# Designing a helical minibinder against ribosome hibernation promotion factor

The target, ribosome hibernation promotion factor: MSVRVSGKHMEIGDSFRVRIGEQIEQAVTKYFDGGYSSQVTVEKSGSRFSADCKLHLDTGVVLQANGQANEPQSAFDAASERIEKRLRRYKRKLKDHHNGNGQNSTEVAYRVMDSVPFEDEEVPDDYAPTIVAETTKQLRTMSVANAVMALDMTDEPVLMFRSPGKDDLNIVYRRNDGNIGWIDAANIKA

The starting binder, 65 residues in three helices: PSAEEVQDILFRLSDEAEQRVRRRFGDLGFQRFSRRFYLAIRRVERGEDPDRVLREFERVLAQFQ

Folding the sequences together gives this model.
């Protein structure tokens, strides 16, 4: 929803800036219905121009392409075509990951508890968190690969799911180092 | 600094960190980082205090060292 355009060794006119914004929005909305932020840099180097287009989707996916030409508009057009191709590939990737979900799910209780409210005070001996919301969430059956992709598609730090065929409980979560942790309950002995 | 200045800083910090984050945290880690960057840009666009957004994003950068 925001396109930032910068020039290196050249100025970017208002009409070109508007055209870039409109073309990026048209390309993104054709394939993606979420929010985005984009940075476009057009650089003059001698008689040549390059346009670097970086697109940040609200999912955290980044698509990037470069175009080169003897005119700045043509350099951007080349980069824009490559961005659109990558958006199309991204849409296919999303479609493939959604094909098996939603049909094997169970509702589970979900409760939100208040955070610890005490600043500069001792926590009481009998402290108990207050439940501030109660609802349900879907506990879906999916592969670990699909669970990792599903986790990437949400703001939630953790996703709980069941394995196909075994019905074992699994958790995937975002680690502080940026990798995904997987707690595999397959060998829990009662 | 103004909202526009903070957005410039956020873009520079994100660009400077990209290769390091990909190398050290993989593609999924970079995707996580880029989502935090996107949210920071949106918070500034919505009129949140730019200094606060920048400080919080600098903490994000520290998590992805």
């Amino acid at each position: 929803m925001s396109v930032r355009v910068s020039g290196k060794h050249m100025e970017i006119g208002d009409s070109f800036r508007v055209r870039i914004g409109e073309q990026i929005e048209q390309a993104v909305t054709k394939y993606f219905d979420g929010g985005y932020s984009s940075q476009v840099t057009v650089e003059k180097s001698g008689s040549r121009f390059s346009a670097d287009c970086k697109l940040h989707l609200d999912t955290g996916v980044v698509l990037q392409a470069n175009g080169q030409a003897n005119e700045p508009q043509s350099a951007f057009d080349a980069a824009s075509e490559r961005i659109e191709k990558r958006l199309r590939r991204y849409k296919r990737k999303l479609k493939d990951h959604h094909n098996g979900n939603g049909q094997n799910s169970t509702e589970v209780a979900y409760r939100v508890m208040d955070s610890v409210p005490f600043e500069d005070e001792e926590v009481p001996d009998d402290y108990a968190p207050t439940i501030v919301a109660e609802t349900t969430k879907q506990l879906r059956t999916m592969s670990v690969a699909n669970a990792v992709m599903a986790l990437d598609m949400t703001d939630e730090p953790v996703l709980m799911f069941r394995s196909p065929g075994k019905d074992d409980l699994n958790i995937v979560y975002r680690r502080n180092d940026g990798n995904i942790g997987w707690i595999d309950a397959a060998n829990i002995k009662a | 600094p103004s909202a526009e200045e903070v957005q410039d800083i956020l873009f520079r910090l994100s660009d400077e960190a990209e290769q390091r984050v990909r190398r050290r945290f993989g593609d999924l880690g970079f995707q996580r980082f880029s989502r935090r960057f996107y949210l920071a840009i949106r918070r500034v666009e919505r009129g949140e205090d730019p200094d606060r957004v920048l400080r919080e994003f600098e903490r994000v950068l520290a998590q992805f060292q």

The site lay mostly on the target's strands and the loops beside them. It included the chain's beginning around Arg4, the stretch from Gly35 to Gln39, and another from Lys54 to Val62, offering a mixture of charged, polar and nonpolar groups.

Every structure and binding effect described here came from calculation rather than experiment. Each round altered the parent sequence, meaning the best design so far, and was judged against it.

## Side chains across the three helices

Round 1 made the change F11Q in the binder's first helix. The starting design could not be placed reliably on the target, so Phe11 had no known partners. For the F11Q variant, the interface was predicted to bind worse. Its placement was also uncertain, leaving no contacts to explain the result.

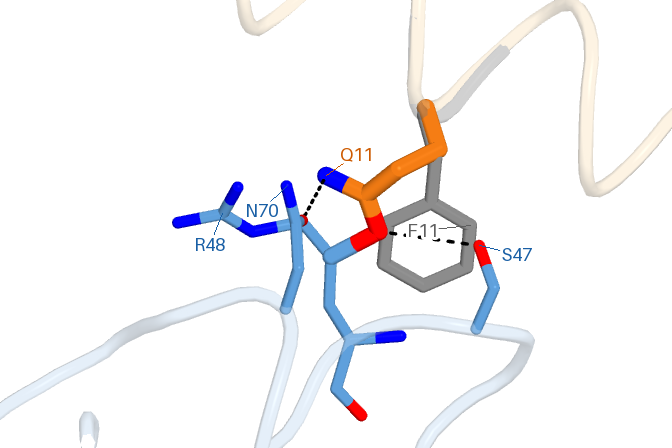
F11Q near target Ser47, Arg48 and Asn70, with the old side chain gray, the new one orange and target residues blue. Here and below, any dashes link polar atoms that lie close in one sampled model; the discussion ignores those that don't recur across predictions.

Round 2 paired E18A in the first helix with L28R in the second, both at positions with no established contacts. Introducing them brought a decline in predicted binding. The docking remained unsettled, and the cost of removing one charge could not be separated from that of adding another.

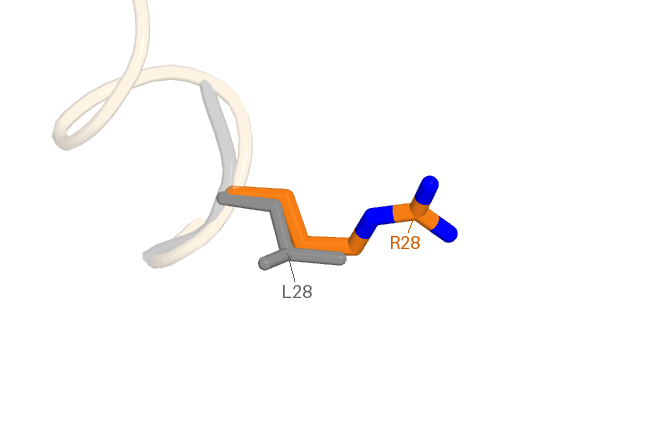
L28R, with no target residue near enough to be drawn.

Round 3 tried F37Q in the second helix, where the partners of Phe37 were likewise unknown. Predicted binding went down. No dependable arrangement emerged, though losing the ring might have cost hydrophobic contact within the binder or against the target.

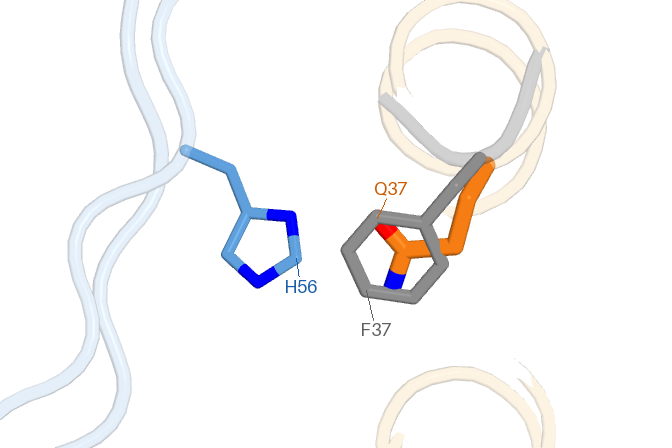
F37Q beside target His56.

Round 4 added a hydroxyl to Phe64, an unplaced residue in the third helix, through F64Y. The prediction put this variant about level with the parent sequence, which was retained. The binding geometry was still unresolved.

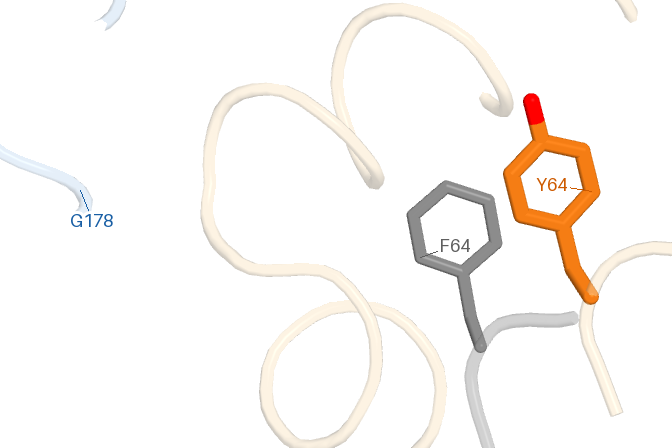
F64Y beside target Gly178.

## The first helix and the target's strands

Round 5 returned to the binder's Glu18, still without known partners, with E18I. This variant was predicted to bind worse. It had no trustworthy position either, but both variants that replaced this acid with a nonpolar group had now declined, suggesting some value in the carboxylate.

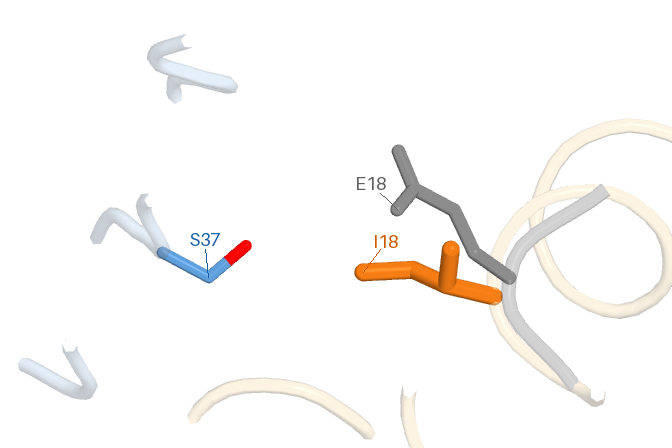
E18I beside target Ser37.

Round 6 made F11W, enlarging a ring that had no defined contacts. The result was an improvement in predicted binding, and the variant became the parent sequence. The binder now had a credible position, with Trp11 lying against target Ser37, Ser38, Gln39, Lys54 and His56. The broad indole probably bridged these two strand segments more fully than phenylalanine could. Polar side chains can make a good seat for a ring, since their carbon atoms supply surface to lean on.

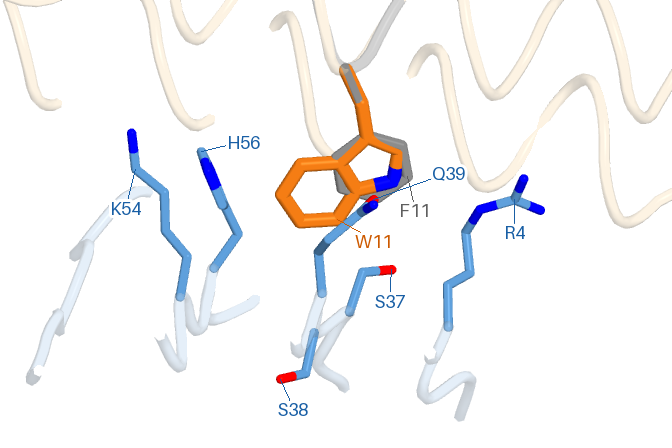
F11W among target Arg4, Ser37, Ser38, Gln39, Lys54 and His56.

Round 7 combined E4Q and D15H in the first helix with R36Y in the second. The binder's Glu4 had grazed target Arg4, its Asp15 had formed a salt bridge with Lys54, and its Arg36 had hydrogen-bonded to the backbone of Asp177. Predicted binding fell, and the placement became uncertain again. Disturbing several polar contacts at once may have been responsible, but no single change could be blamed.

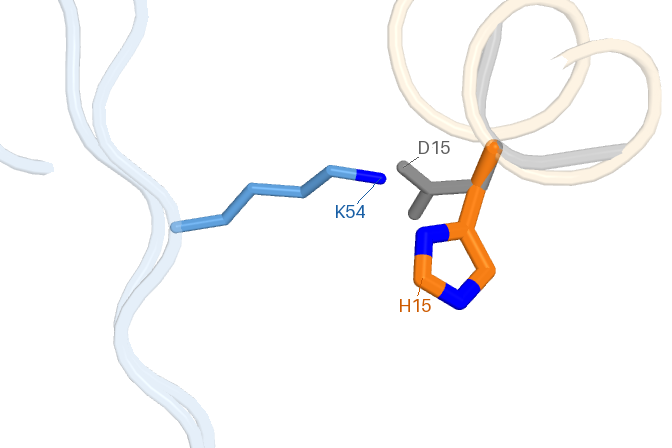
D15H beside target Lys54.

Round 8 tested W11N, replacing the indole that covered target Ser37 to Gln39, Lys54 and His56. The calculation ranked it far below the parent sequence. The variant had no reliable docking, presumably because a short amide offered too little surface to hold the helix in place.

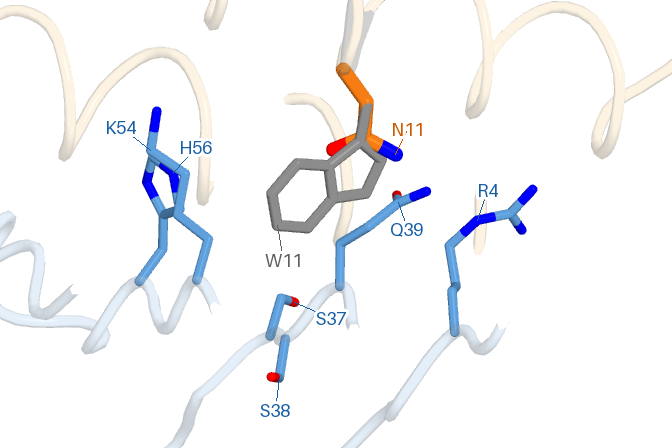
W11N among target Arg4, Ser37, Ser38, Gln39, Lys54 and His56.

Round 9 introduced Q7L and S14T on either side of the tryptophan. The binder's Gln7 had only brushed target Arg4, and its Ser14 had brushed His56. The new interface was predicted to bind better, and both changes were kept. Leu7 and Thr14 made the same light contacts, while the binder's Glu4 gained a salt bridge with target Arg4. Extra nonpolar surface may have settled the helix, though neither change was tested alone.

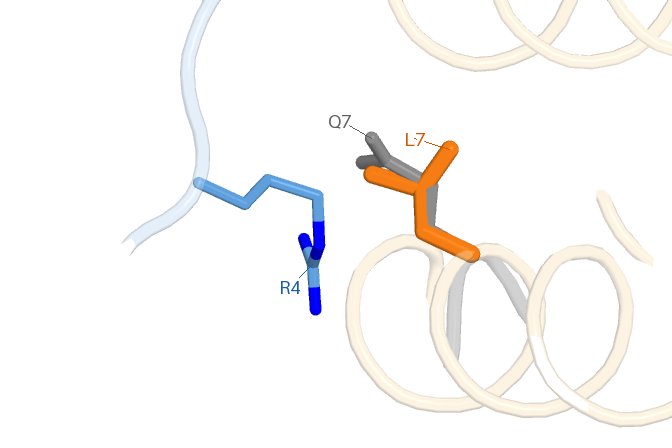
Q7L beside target Arg4.

Round 10 made D15N, neutralizing the binder aspartate that paired with target Lys54. Introducing it improved predicted binding, so it was carried forward. Asn15 hydrogen-bonded to both Gln39 and Lys54 of the target. An amide can donate as well as accept hydrogen bonds, and that versatility plausibly suited the two neighbors better than a carboxylate did.

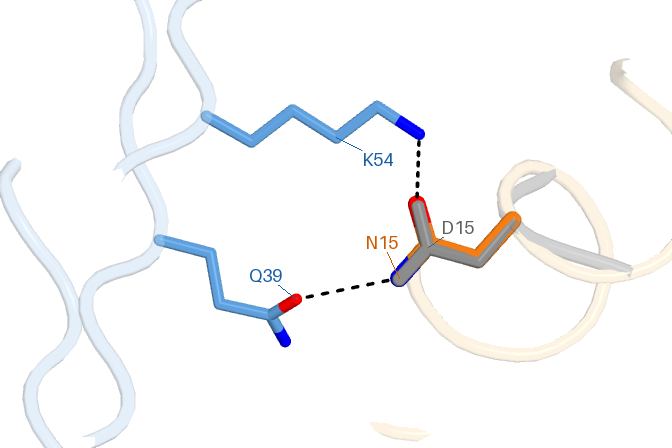
D15N with target Gln39 and Lys54.

## The second helix and the surrounding contacts

Round 11 tried I41M in the second helix, where Ile41 had made glancing contact with target Ser37. Predicted binding went up, and Met41 joined the parent sequence. It lightly touched both Ser37 and Arg4 of the target. The binder's Arg42 also gained hydrogen bonds to Ser37 and the Tyr36 backbone, and Trp11 picked up the contact with Lys54 seen in round 6. The flexible, unbranched methionine may have let its neighbors seat more closely.

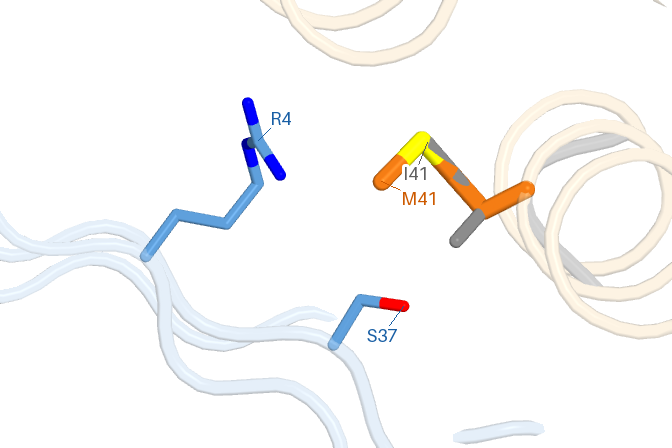
I41M with target Arg4 and Ser37.

Round 12 combined F64Y and Q65N at the binder's tail, where neither old residue had a lasting target contact. The prediction placed the pair roughly level with the parent sequence, and it was not adopted. The binder shifted, but neither new residue found a steady partner. As in round 4, the tail seemed to matter little.

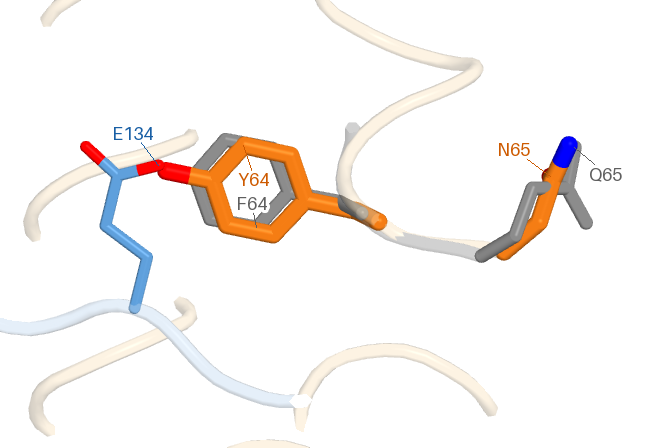
F64Y and Q65N, shown with target Glu134.

Round 13 made W11I, again replacing the ring that rested on target Ser37 to Gln39, Lys54 and His56. This variant was predicted to bind far worse. Ile11 lay against Gln39 alone and the binder moved, losing the hydrogen bond from Asn15 to target Gln39 and both of those from Arg42. Hydrophobicity alone was apparently insufficient. Among the five residues seen at this position, only tryptophan seemed broad enough to support the surrounding network.

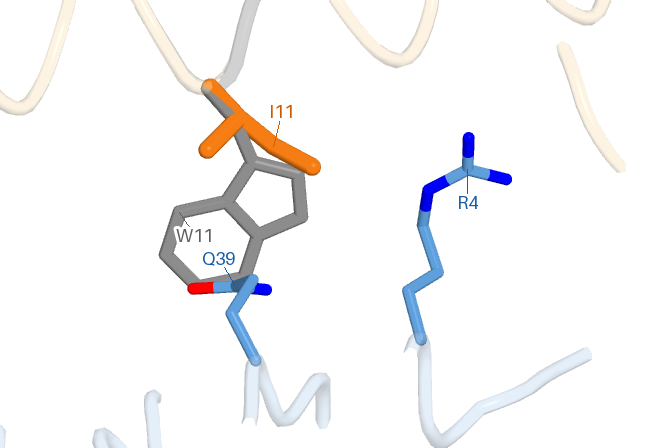
W11I with target Arg4 and Gln39.

Round 14 paired D8M in the first helix with R42Q in the second. The binder's Asp8 had formed a salt bridge with target Arg4, while its Arg42 had bonded to Ser37 and the Tyr36 backbone. Together they brought a decline in predicted binding. The binder shifted, Met8 found no stable partner, and Gln42 merely skimmed Tyr36 and Ser37. Either loss of polar contact could have contributed.

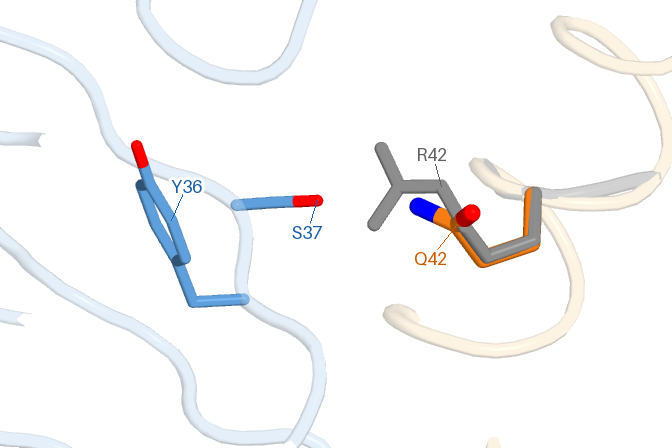
R42Q with target Tyr36 and Ser37.

Round 15 brought together R32M and R42K in the second helix and Q63R in the third. The binder's Arg32 and Gln63 had no persistent target contacts, whereas Arg42 held its bonds to target Ser37 and the Tyr36 backbone. Predicted binding rose, and all three changes were kept. In a shifted arrangement, Lys42 preserved the backbone bond and exchanged Ser37 for target Ser2. Met32 lightly met target Asp152, Arg174 and Ile180, while Arg63 stayed unengaged. Keeping a long, positive donor at position 42 may have helped, but the credit could not be divided.

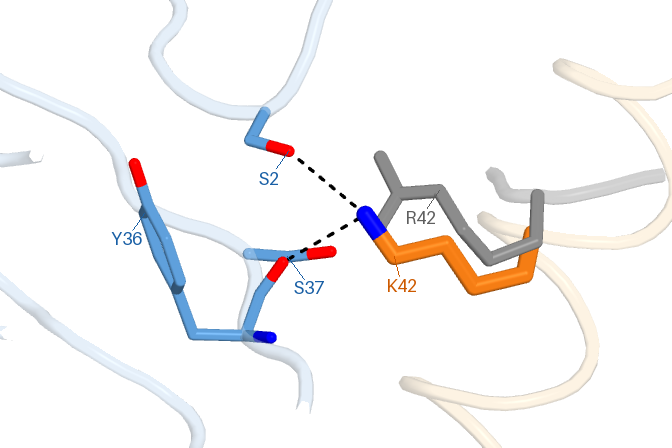
R42K with target Ser2, Tyr36 and Ser37.

## The complete interface

The best design overall came from round 15: PSAEEVLDILWRLTNEAEQRVRRRFGDLGFQMFSRRFYLAMKRVERGEDPDRVLREFERVLARFQ

It carried Q7L, F11W, S14T, D15N, R32M, I41M, R42K and Q63R. Its predicted binding was far better than that of the starting design, and its interface was modelled with confidence.

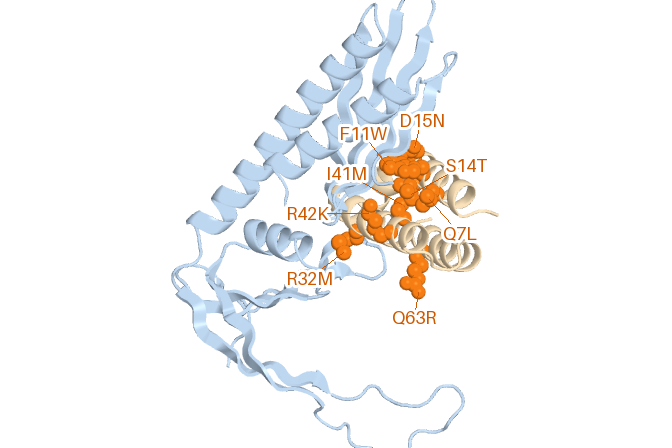
The whole final complex, with the target pale blue, the binder pale orange and the side chains that differ from the start as orange spheres.

Above all, the predictions favored tryptophan at binder position 11, spread across target Ser37 to Gln39, Lys54 and His56. Along the same helix, the preferred design met target Arg4 with the acids Glu4 and Asp8 and the nonpolar Leu7. An amide at position 15 linked target Gln39 and Lys54, while Glu18 supplied a salt bridge to that lysine.

On the second helix, the predictions favored flexible methionine at position 41 and, less certainly, a long basic residue at 42 reaching the target's Tyr36 backbone. The binder's aromatic Phe30, Phe37 and Tyr38 rested on target Val62, His56 and the Gly35, Tyr36 and Asp58 patch, respectively. Its polar Gln31, Ser34 and Arg35 lined the target's loop from Asp58 to Gly60, the latter two bonding to its backbone. Of these six, only Phe37 was varied, so the others were supported by modelled contacts alone.

The predictions argued against smaller residues at binder position 11, a nonpolar replacement for Glu18, glutamine in place of Phe37, and giving up the charges at 8 and 42 together. Conservative changes to the last two residues made little computed difference. What the target appeared to want was a broad aromatic anchor, with acids facing its basic residues and hydrogen-bond donors facing its exposed backbone.